# Fitting a nanobody to carbon monoxide dehydrogenase

A surface that mixes small hydrophobic side chains with polar groups poses a double problem: a binder must cover the first closely while compensating the second for the water it displaces. Here such a site spans a helix and neighboring strands and loops of carbon monoxide dehydrogenase from *Sulfolobus acidocaldarius*. Every structure and outcome below is computed, with nothing measured in a laboratory.

Target sequence: MPQKLSGKFKVKDPAKAVQFASNYSNFISCIPTARDIKDKKFKLDATVGAMKVTVDGELIDYKITENGYVATVQIRGPGVTTTTTTKSTLNGDEVTWEAEYKNEGSMVAMLGNLLDTSVQTMMNQTAECIKNKLNS

Starting nanobody: QVQLVESGGGLVQPGGSLRLSCVASGFTVSDYTMNWFRQAPGKEREFVAGVLWGSDFTYYADSVKGRFTVSRDDAKNTVYLQMNSLKPEDTGVYYCKRKDLKTGESLWGQGTQVTVSS

The predicted pose of the binder on its target:
């Protein structure tokens, strides 16, 4: 089943968006609760329903494009691994982003839509952080 | 008449260096984002490096970071790509591209061949 999310936002200075995309550390810095960052690896606190769980994250691929990036993040928790691929593109003063994610592991069926809600909330929060940094 | 003309390609051994030039006519290079792309036989064109319009900010594909340097000479209306520590994987046709970041429109040069082989 495809699990997809997308969004768009305006930027005051399109050149800042390209500059932001040129360094994957900027993307990681916007992942909610990301801490203990060692290059492309980090820890974060995921919220799934009423539970908060510390999980391991890794930026496993980051391809800089002429007007954006394609990033793949893997987050590994107890019984769940989530892999997200995000493509971000600037046209004029508008950034569009599209993401696909896949949940795998023994706990996926049990967590059900709580897992999807958790992943989509984190993706939207990441995009909001990026939007705010580009427009500050 | 707007156009881009690349030069400086050639045959070089692994570990060698080349400097590509992209001479622009009919517009001022500093008003646009200028990019280098490359295309290996049987593959799609891939982004290599760029310099942003109105600034000296440069950015690179991960595969060339630390080895390639893009620069702009406003007096000569020319963009350069300095390629060091060349590898066989760098073989391909190198294209200069003008990107109008405001409109999304692109203008391509004809390309210059770079061949890296022992």
């Amino acid at each position: 089943m495809p699990q997809k999310l997308s969004g768009k936002f305006k930027v005051k200075d399109p050149a800042k968006a390209v500059q932001f995309a040129s360094n994957y550390s900027n993307f990681i810095s916007c992942i909610p609760t990301a801490r203990d960052i060692k290059d492309k690896k980090f820890k974060l606190d995921a919220t799934v329903g009423a539970m908060k769980v510390t999980v391991d994250g890794e930026l496993i691929d980051y391809k800089i494009t002429e007007n954006g990036y394609v990033a793949t993040v893997q987050i590994r928790g107890p019984g769940v691994t989530t892999t997200t691929t995000t493509k971000s593109t600037l046209n004029g003063d508008e950034v569009t982003w599209e993401a696909e994610y896949k949940n795998e592991g023994s706990m996926v069926a049990m967590l059900g839509n709580l897992l999807d809600t958790s992943v989509q909330t984190m993706m939207n929060q990441t995009a909001e952080c990026i939007k705010n940094k580009l427009n500050s | 008449q707007v156009q881009l003309v690349e030069s400086g390609g050639g045959l070089v051994q692994p570990g060698g260096s080349l400097r590509l030039s992209c001479v622009a006519s009919g517009f001022t290079v500093s008003d646009y984002t200028m990019n280098w792309f490359r295309q290996a036989p049987g593959k799609e064109r891939e982004f290599v490096a760029g310099v942003l319009w109105g600034s000296d900010f440069t950015y690179y594909a991960d595969s060339v970071k630390g080895r390639f340097t893009v620069s702009r000479d406003d007096a000569k209306n020319t963009v350069y790509l300095q390629m060091n520590s060349l590898k066989p994987e760098d073989t391909g046709v190198y294209y200069c591209k003008r990107k109008d970041l405001k409109t999304g429109e692109s203008l391509w040069g004809q390309g210059t061949q770079v061949t890296v082989s022992s």

Numbering is sequential along each chain, without an antibody scheme. Initially, the binder's CDR2 loop and Leu101 of CDR3 meet the target helix. Its framework residues Phe37 and Phe47 lie against target Glu66, which forms salt bridges with binder Lys97 and Lys99. Each mutant adds one substitution to the best design so far.

## Trp53Glu

Glutamate replaces Trp53, a CDR2 residue that only grazes target Ala15. Computationally, the mutant binds better than the starting design, and the substitution is kept. Glu53 makes no steady contact, so the benefit may come from shedding a poorly buried ring or from adding negative charge.

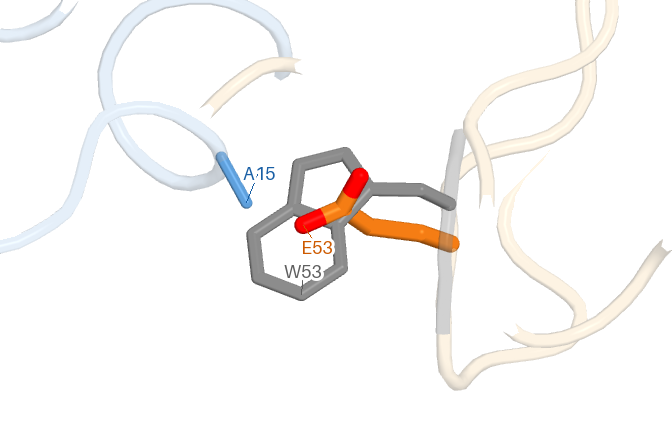
Trp53Glu, with the old side chain in gray, the new one in orange and target Ala15 in blue. Only one of the repeated predictions is pictured each time, with dashes for its possible hydrogen bonds; the text follows the consensus of the predictions, so the two can differ.

## Phe57Tyr

Phe57 in CDR2, which rests against target Gln19 and Ser22, gains a hydroxyl group. For binding, the substitution is predicted to be beneficial, and it is carried forward. Tyr57 stays against Gln19 and hydrogen-bonds to Ser22. That bond plausibly outweighs losses elsewhere, including the salt bridge from binder Lys99 to target Glu66.

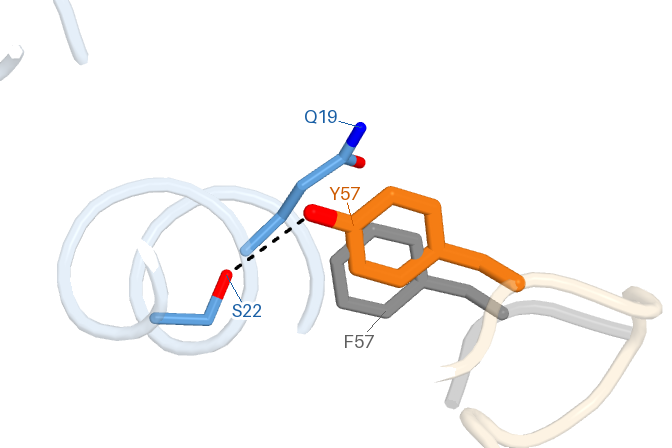
Phe57Tyr beside target Gln19 and Ser22.

## Tyr57Ile

Isoleucine replaces the new tyrosine, the partner of target Gln19 and Ser22. This mutant shows a large loss in predicted affinity, so Tyr57 stays. No reliable bound arrangement emerges; a side chain branched near the backbone may fit poorly here.

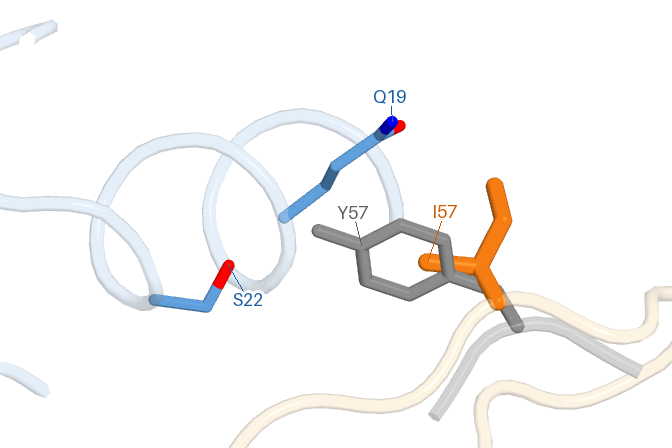
Tyr57Ile beside target Gln19 and Ser22.

## Lys99Arg

Lys99 in CDR3, now only brushing target Asn67, becomes arginine. Against the best design so far, the prediction is better, and Arg99 is adopted. It lies against Asn67 and hydrogen-bonds to the target backbone at Asn67 and Leu90. Its broad guanidinium group probably bridges carbonyls that lysine's amine cannot span.

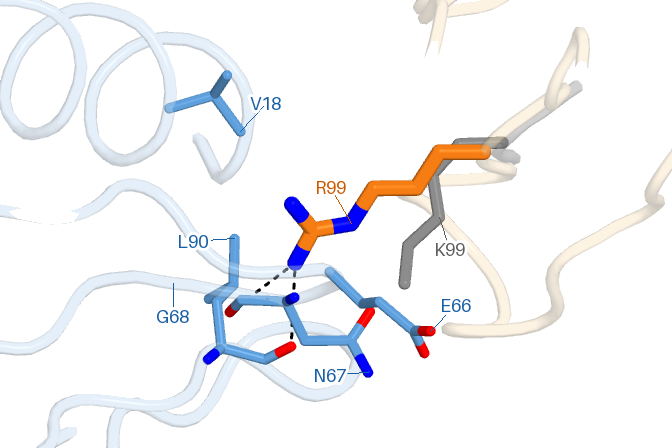
Lys99Arg among target Val18, Glu66, Asn67, Gly68 and Leu90.

## Leu52Tyr

Tyrosine replaces Leu52 of CDR2, which nestles against Ala15, Val18 and Gln19 on the target helix. Computationally, the mutant binds far less well than the best design so far, and it is dropped. The binder cannot be placed with confidence, perhaps because the ring is too bulky for this spot.

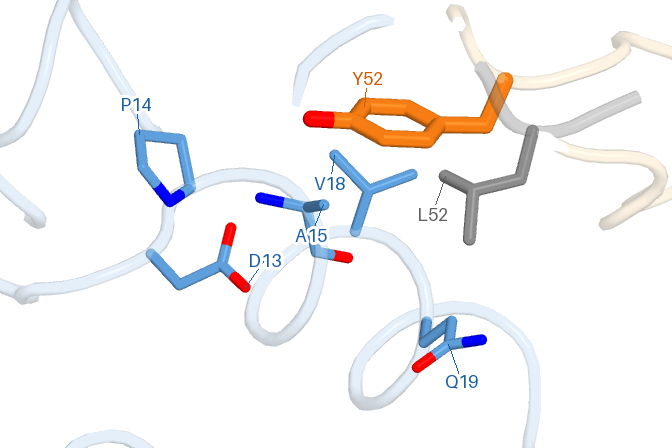
Leu52Tyr near target Pro14, Ala15, Val18 and Gln19.

## Ser106Asn

Ser106 in CDR3, scarcely in contact with target Asn67, becomes asparagine. The predicted effect on binding is strongly beneficial, and the substitution is retained. The longer side chain hydrogen-bonds to Asn67, while binder Glu53 settles against target Ala15 and binder Tyr59 against target Ile64. The added bond may help seat the whole interface.

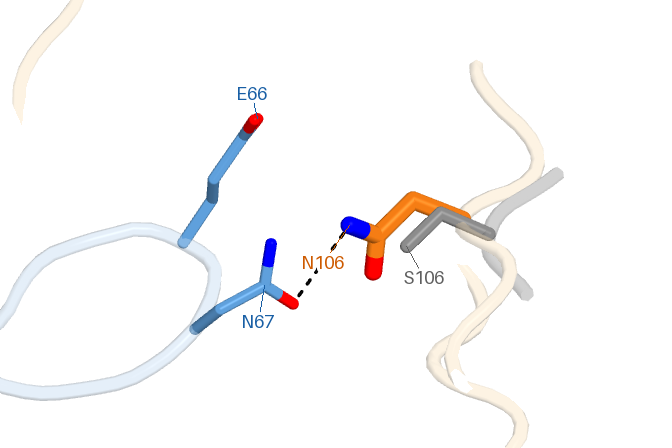
Ser106Asn beside target Glu66 and Asn67.

## Leu52Glu

Glutamate takes the place of Leu52 against target Ala15, Val18 and Gln19. The mutant suffers a large loss in computed affinity and is discarded. Glu52 only skims target Ala15, Lys16 and Gln19. A carboxylate is costly to remove from water and probably cannot replace leucine's hydrophobic contact with Val18.

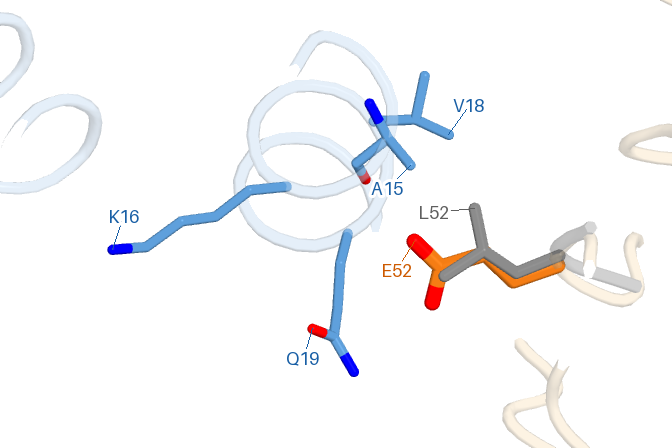
Leu52Glu near target Ala15, Lys16, Val18 and Gln19.

## Tyr57Phe

Tyr57, which touches target Gln19 and hydrogen-bonds to Ser22, reverts to phenylalanine. Relative to the best design so far, predicted binding is worse, so tyrosine remains. Phe57 keeps Gln19 but loses Ser22. Since only the hydroxyl differs, the comparison supports a role for its hydrogen bond.

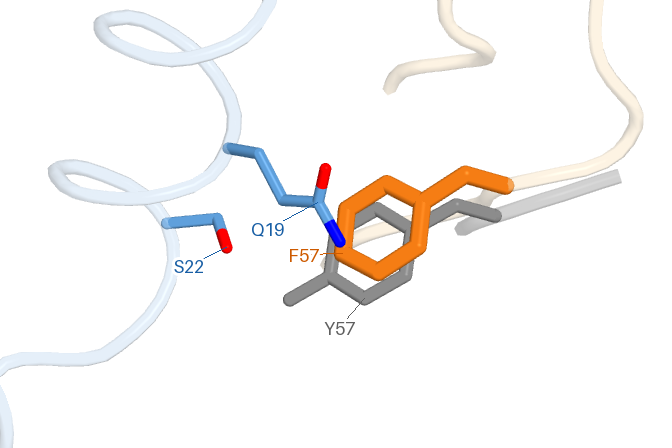
Tyr57Phe beside target Gln19 and Ser22.

## Thr103Tyr

Tyrosine replaces Thr103, a CDR3 residue in glancing contact with target Asn91. Computationally, this mutant binds less well than the best design so far and is set aside. Tyr103 finds no lasting partner on the target, and the contacts do not explain the loss.

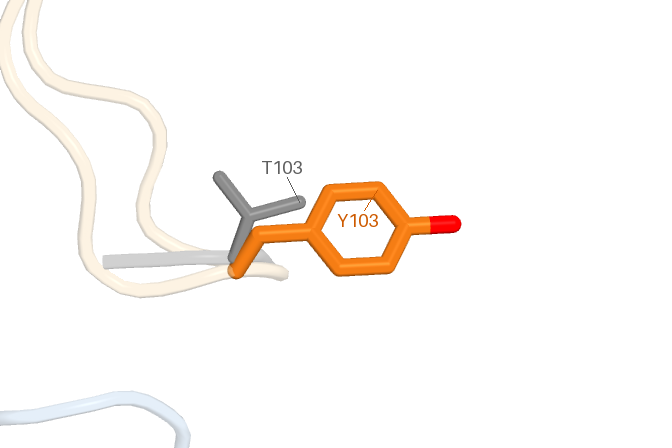
Thr103Tyr, with no target residue close enough to be drawn.

## Leu101Tyr

Leu101 in CDR3, which covers target Pro14, Ala15 and Val18, becomes tyrosine. For binding, the substitution is predicted to be strongly detrimental, and leucine stays. Tyr101 trades Ala15 for target Leu90 and forms a backbone-to-backbone hydrogen bond with target Gly92. Binder Arg99 gains bonds to target Asn67 and Asn91 but loses its hold on the Asn67 backbone. The ring may force a rearrangement that costs more than the new bonds repay.

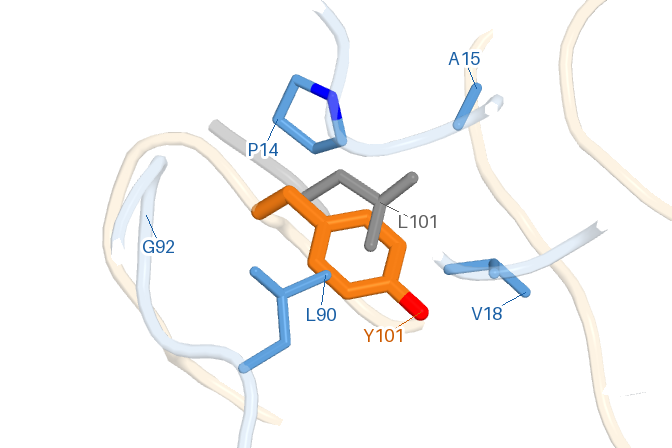
Leu101Tyr among target Pro14, Ala15, Val18, Leu90 and Gly92.

## Tyr57Gly

Glycine removes the Tyr57 side chain that meets target Gln19 and Ser22. The mutant loses predicted affinity and is not kept. Gly57 has no stable contact, and binder Leu52 slips off target Ala15. The loss is milder than with isoleucine in an earlier design, suggesting that an ill-fitting side chain can cost more than none.

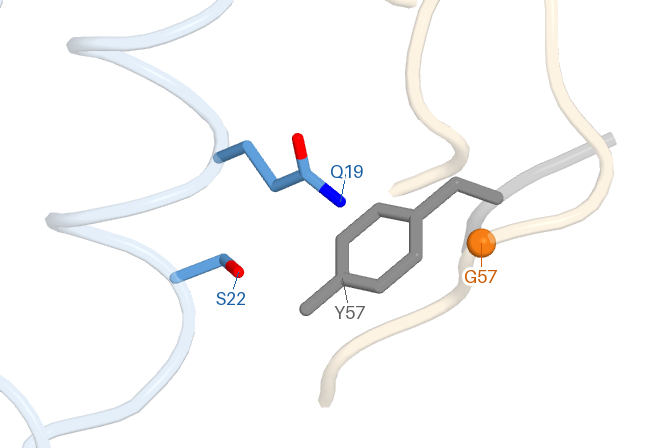
Tyr57Gly beside target Gln19 and Ser22.

## Glu53Asp

Glu53, now resting on target Ala15, is shortened to aspartate. Against the best design so far, the prediction is worse, and glutamate is retained. Asp53 preserves the charge but hardly reaches Ala15, so length appears to matter.

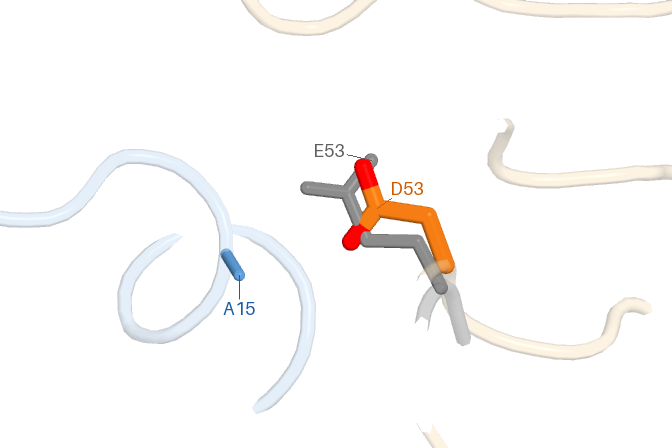
Glu53Asp beside target Ala15.

## Tyr59Leu

Leucine replaces Tyr59 of CDR2, which spans target Ser22 on the helix and Ile64 on a strand. Computationally, the mutant binds much less well than the best design so far and is rejected. Leu59 holds only Ser22, and binder Glu53 leaves target Ala15, although binder Asn106 gains a hydrogen bond to target Glu66. Leucine is probably too short to bridge helix and strand.

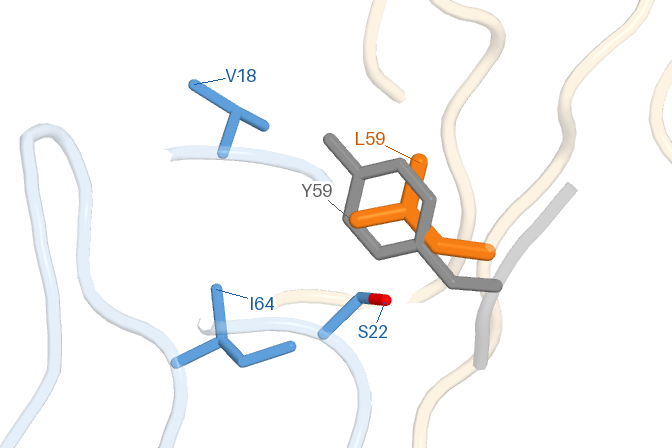
Tyr59Leu near target Val18, Ser22 and Ile64.

## Leu52Phe

Leu52 becomes phenylalanine, presenting a larger hydrophobic group to target Ala15, Val18 and Gln19. The expected effect on binding is strongly detrimental, so Leu52 stays. Phe52 touches the same residues, but binder Glu53 loses Ala15, and binder Arg99 shifts its bond from the backbone of target Asn67 to the side chain. Extra bulk seems to disturb the surrounding fit.

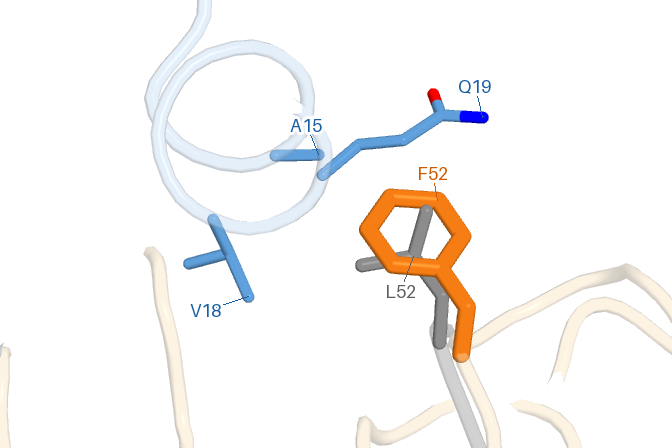
Leu52Phe against target Ala15, Val18 and Gln19.

## Tyr59Arg

Arginine replaces Tyr59 between target Ser22 and Ile64. The mutant shows a steep fall in modelled affinity and is dropped. Arg59 contacts target Val18, Ser22 and Glu66 and hydrogen-bonds to the backbone of Thr65 and Glu66. However, it gives up Ile64, and binder Leu52 and Glu53 both lose target Ala15. As with leucine, the tyrosine ring's packing appears hard to replace.

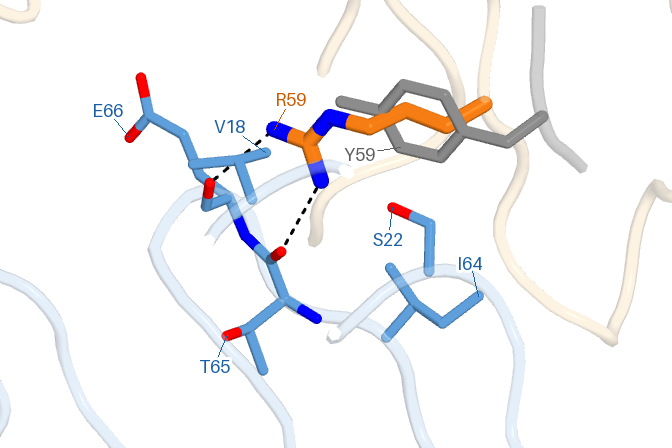
Tyr59Arg among target Val18, Ser22, Ile64, Thr65 and Glu66.

## Glu53Gln

Glu53, against target Ala15, becomes glutamine, similar in size but neutral. Compared with the best design so far, predicted binding is far worse, and Glu53 stays. Gln53 makes no persistent contact, binder Tyr59 loses target Ile64, and binder Lys97 loses its bond to the target Glu66 backbone. Aspartate's milder loss suggests that charge matters more than length, although no salt bridge from Glu53 is seen.

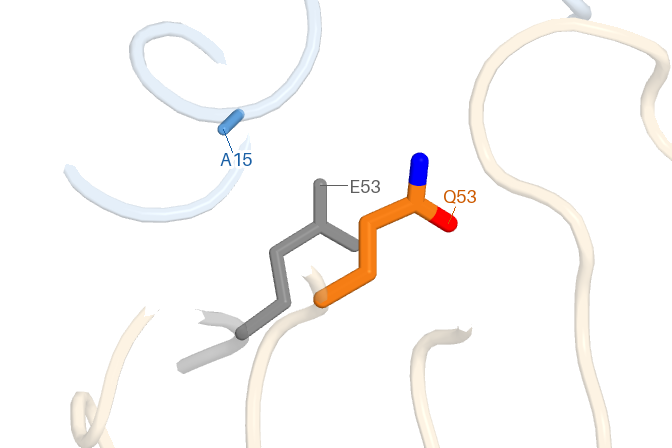
Glu53Gln beside target Ala15.

## Glu53Trp

The original tryptophan returns in place of Glu53, next to target Ala15. Computationally, this mutant binds far more weakly than the best design so far and is discarded. No dependable complex is obtained, but the result fits a preference for an acidic residue here.

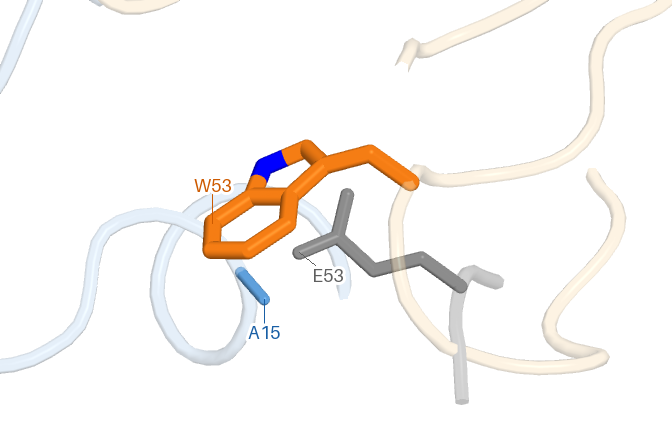
Glu53Trp beside target Ala15.

## Arg99Leu

Leucine replaces Arg99, which hydrogen-bonds to the target backbone at Asn67 and Leu90. For binding, the substitution is predicted to be highly detrimental, and arginine remains. Leu99 merely grazes target Glu66 and Asn67, and binder Tyr59 loses target Ile64. The likely cause is that a hydrocarbon side chain cannot donate hydrogen bonds.

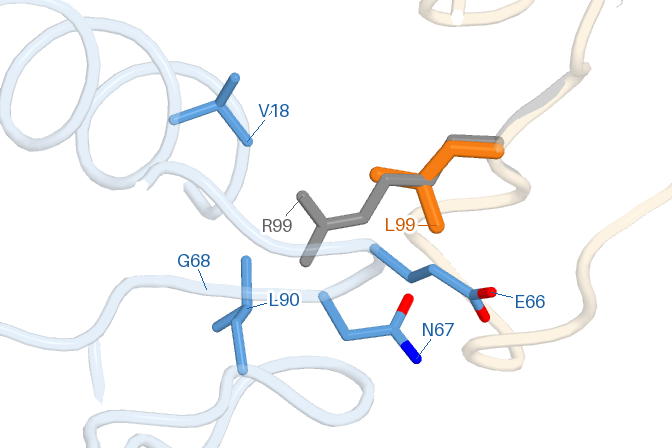
Arg99Leu among target Val18, Glu66, Asn67, Gly68 and Leu90.

## Trp53Glu, Phe57Tyr, Lys99Arg and Ser106Asn together

The best design overall carries these four substitutions. Its interface is modelled with confidence, and it is predicted to bind far better than the starting nanobody.

Final sequence: QVQLVESGGGLVQPGGSLRLSCVASGFTVSDYTMNWFRQAPGKEREFVAGVLEGSDYTYYADSVKGRFTVSRDDAKNTVYLQMNSLKPEDTGVYYCKRRDLKTGENLWGQGTQVTVSS

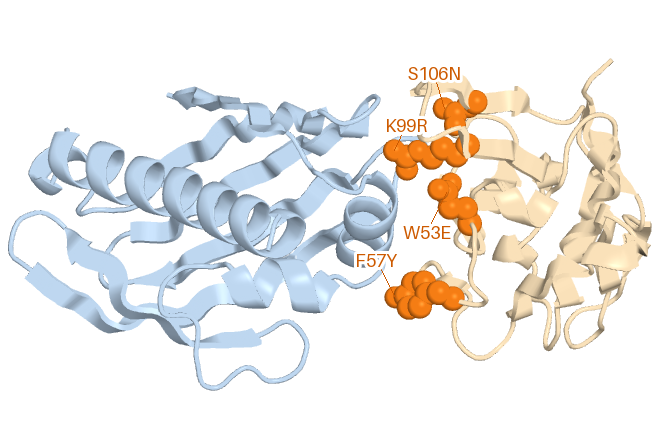
The final complex, with the target in pale blue, the binder in pale orange and the substituted side chains as orange spheres.

## What the predictions favor

Along the target helix, the predictions favor leucines at binder positions 52 and 101, covering target Ala15 and Val18. They favor glutamate at 53, apparently for both charge and reach, tyrosine at 57 to hydrogen-bond with target Ser22, and tyrosine at 59 to span Ser22 and Ile64.

At the target's polar loop, they favor hydrogen-bonding side chains of sufficient length: binder Arg99 for the backbone of target Asn67 and nearby Leu90, and binder Asn106 for Asn67 itself. Binder Phe37, Phe47, Lys97 and Trp108 also engage target residues 64 to 66, and binder Asp62 pairs with target Lys40, though no mutant tests these positions.

The changes to avoid in the binder are aromatic rings at 52 or 101, a carboxylate at 52, neutral residues at 53, replacement of the tyrosine at 57 or 59, a hydrocarbon side chain at 99 and tyrosine at 103. New hydrogen bonds improve predicted binding here only when the close fit against the helix largely survives.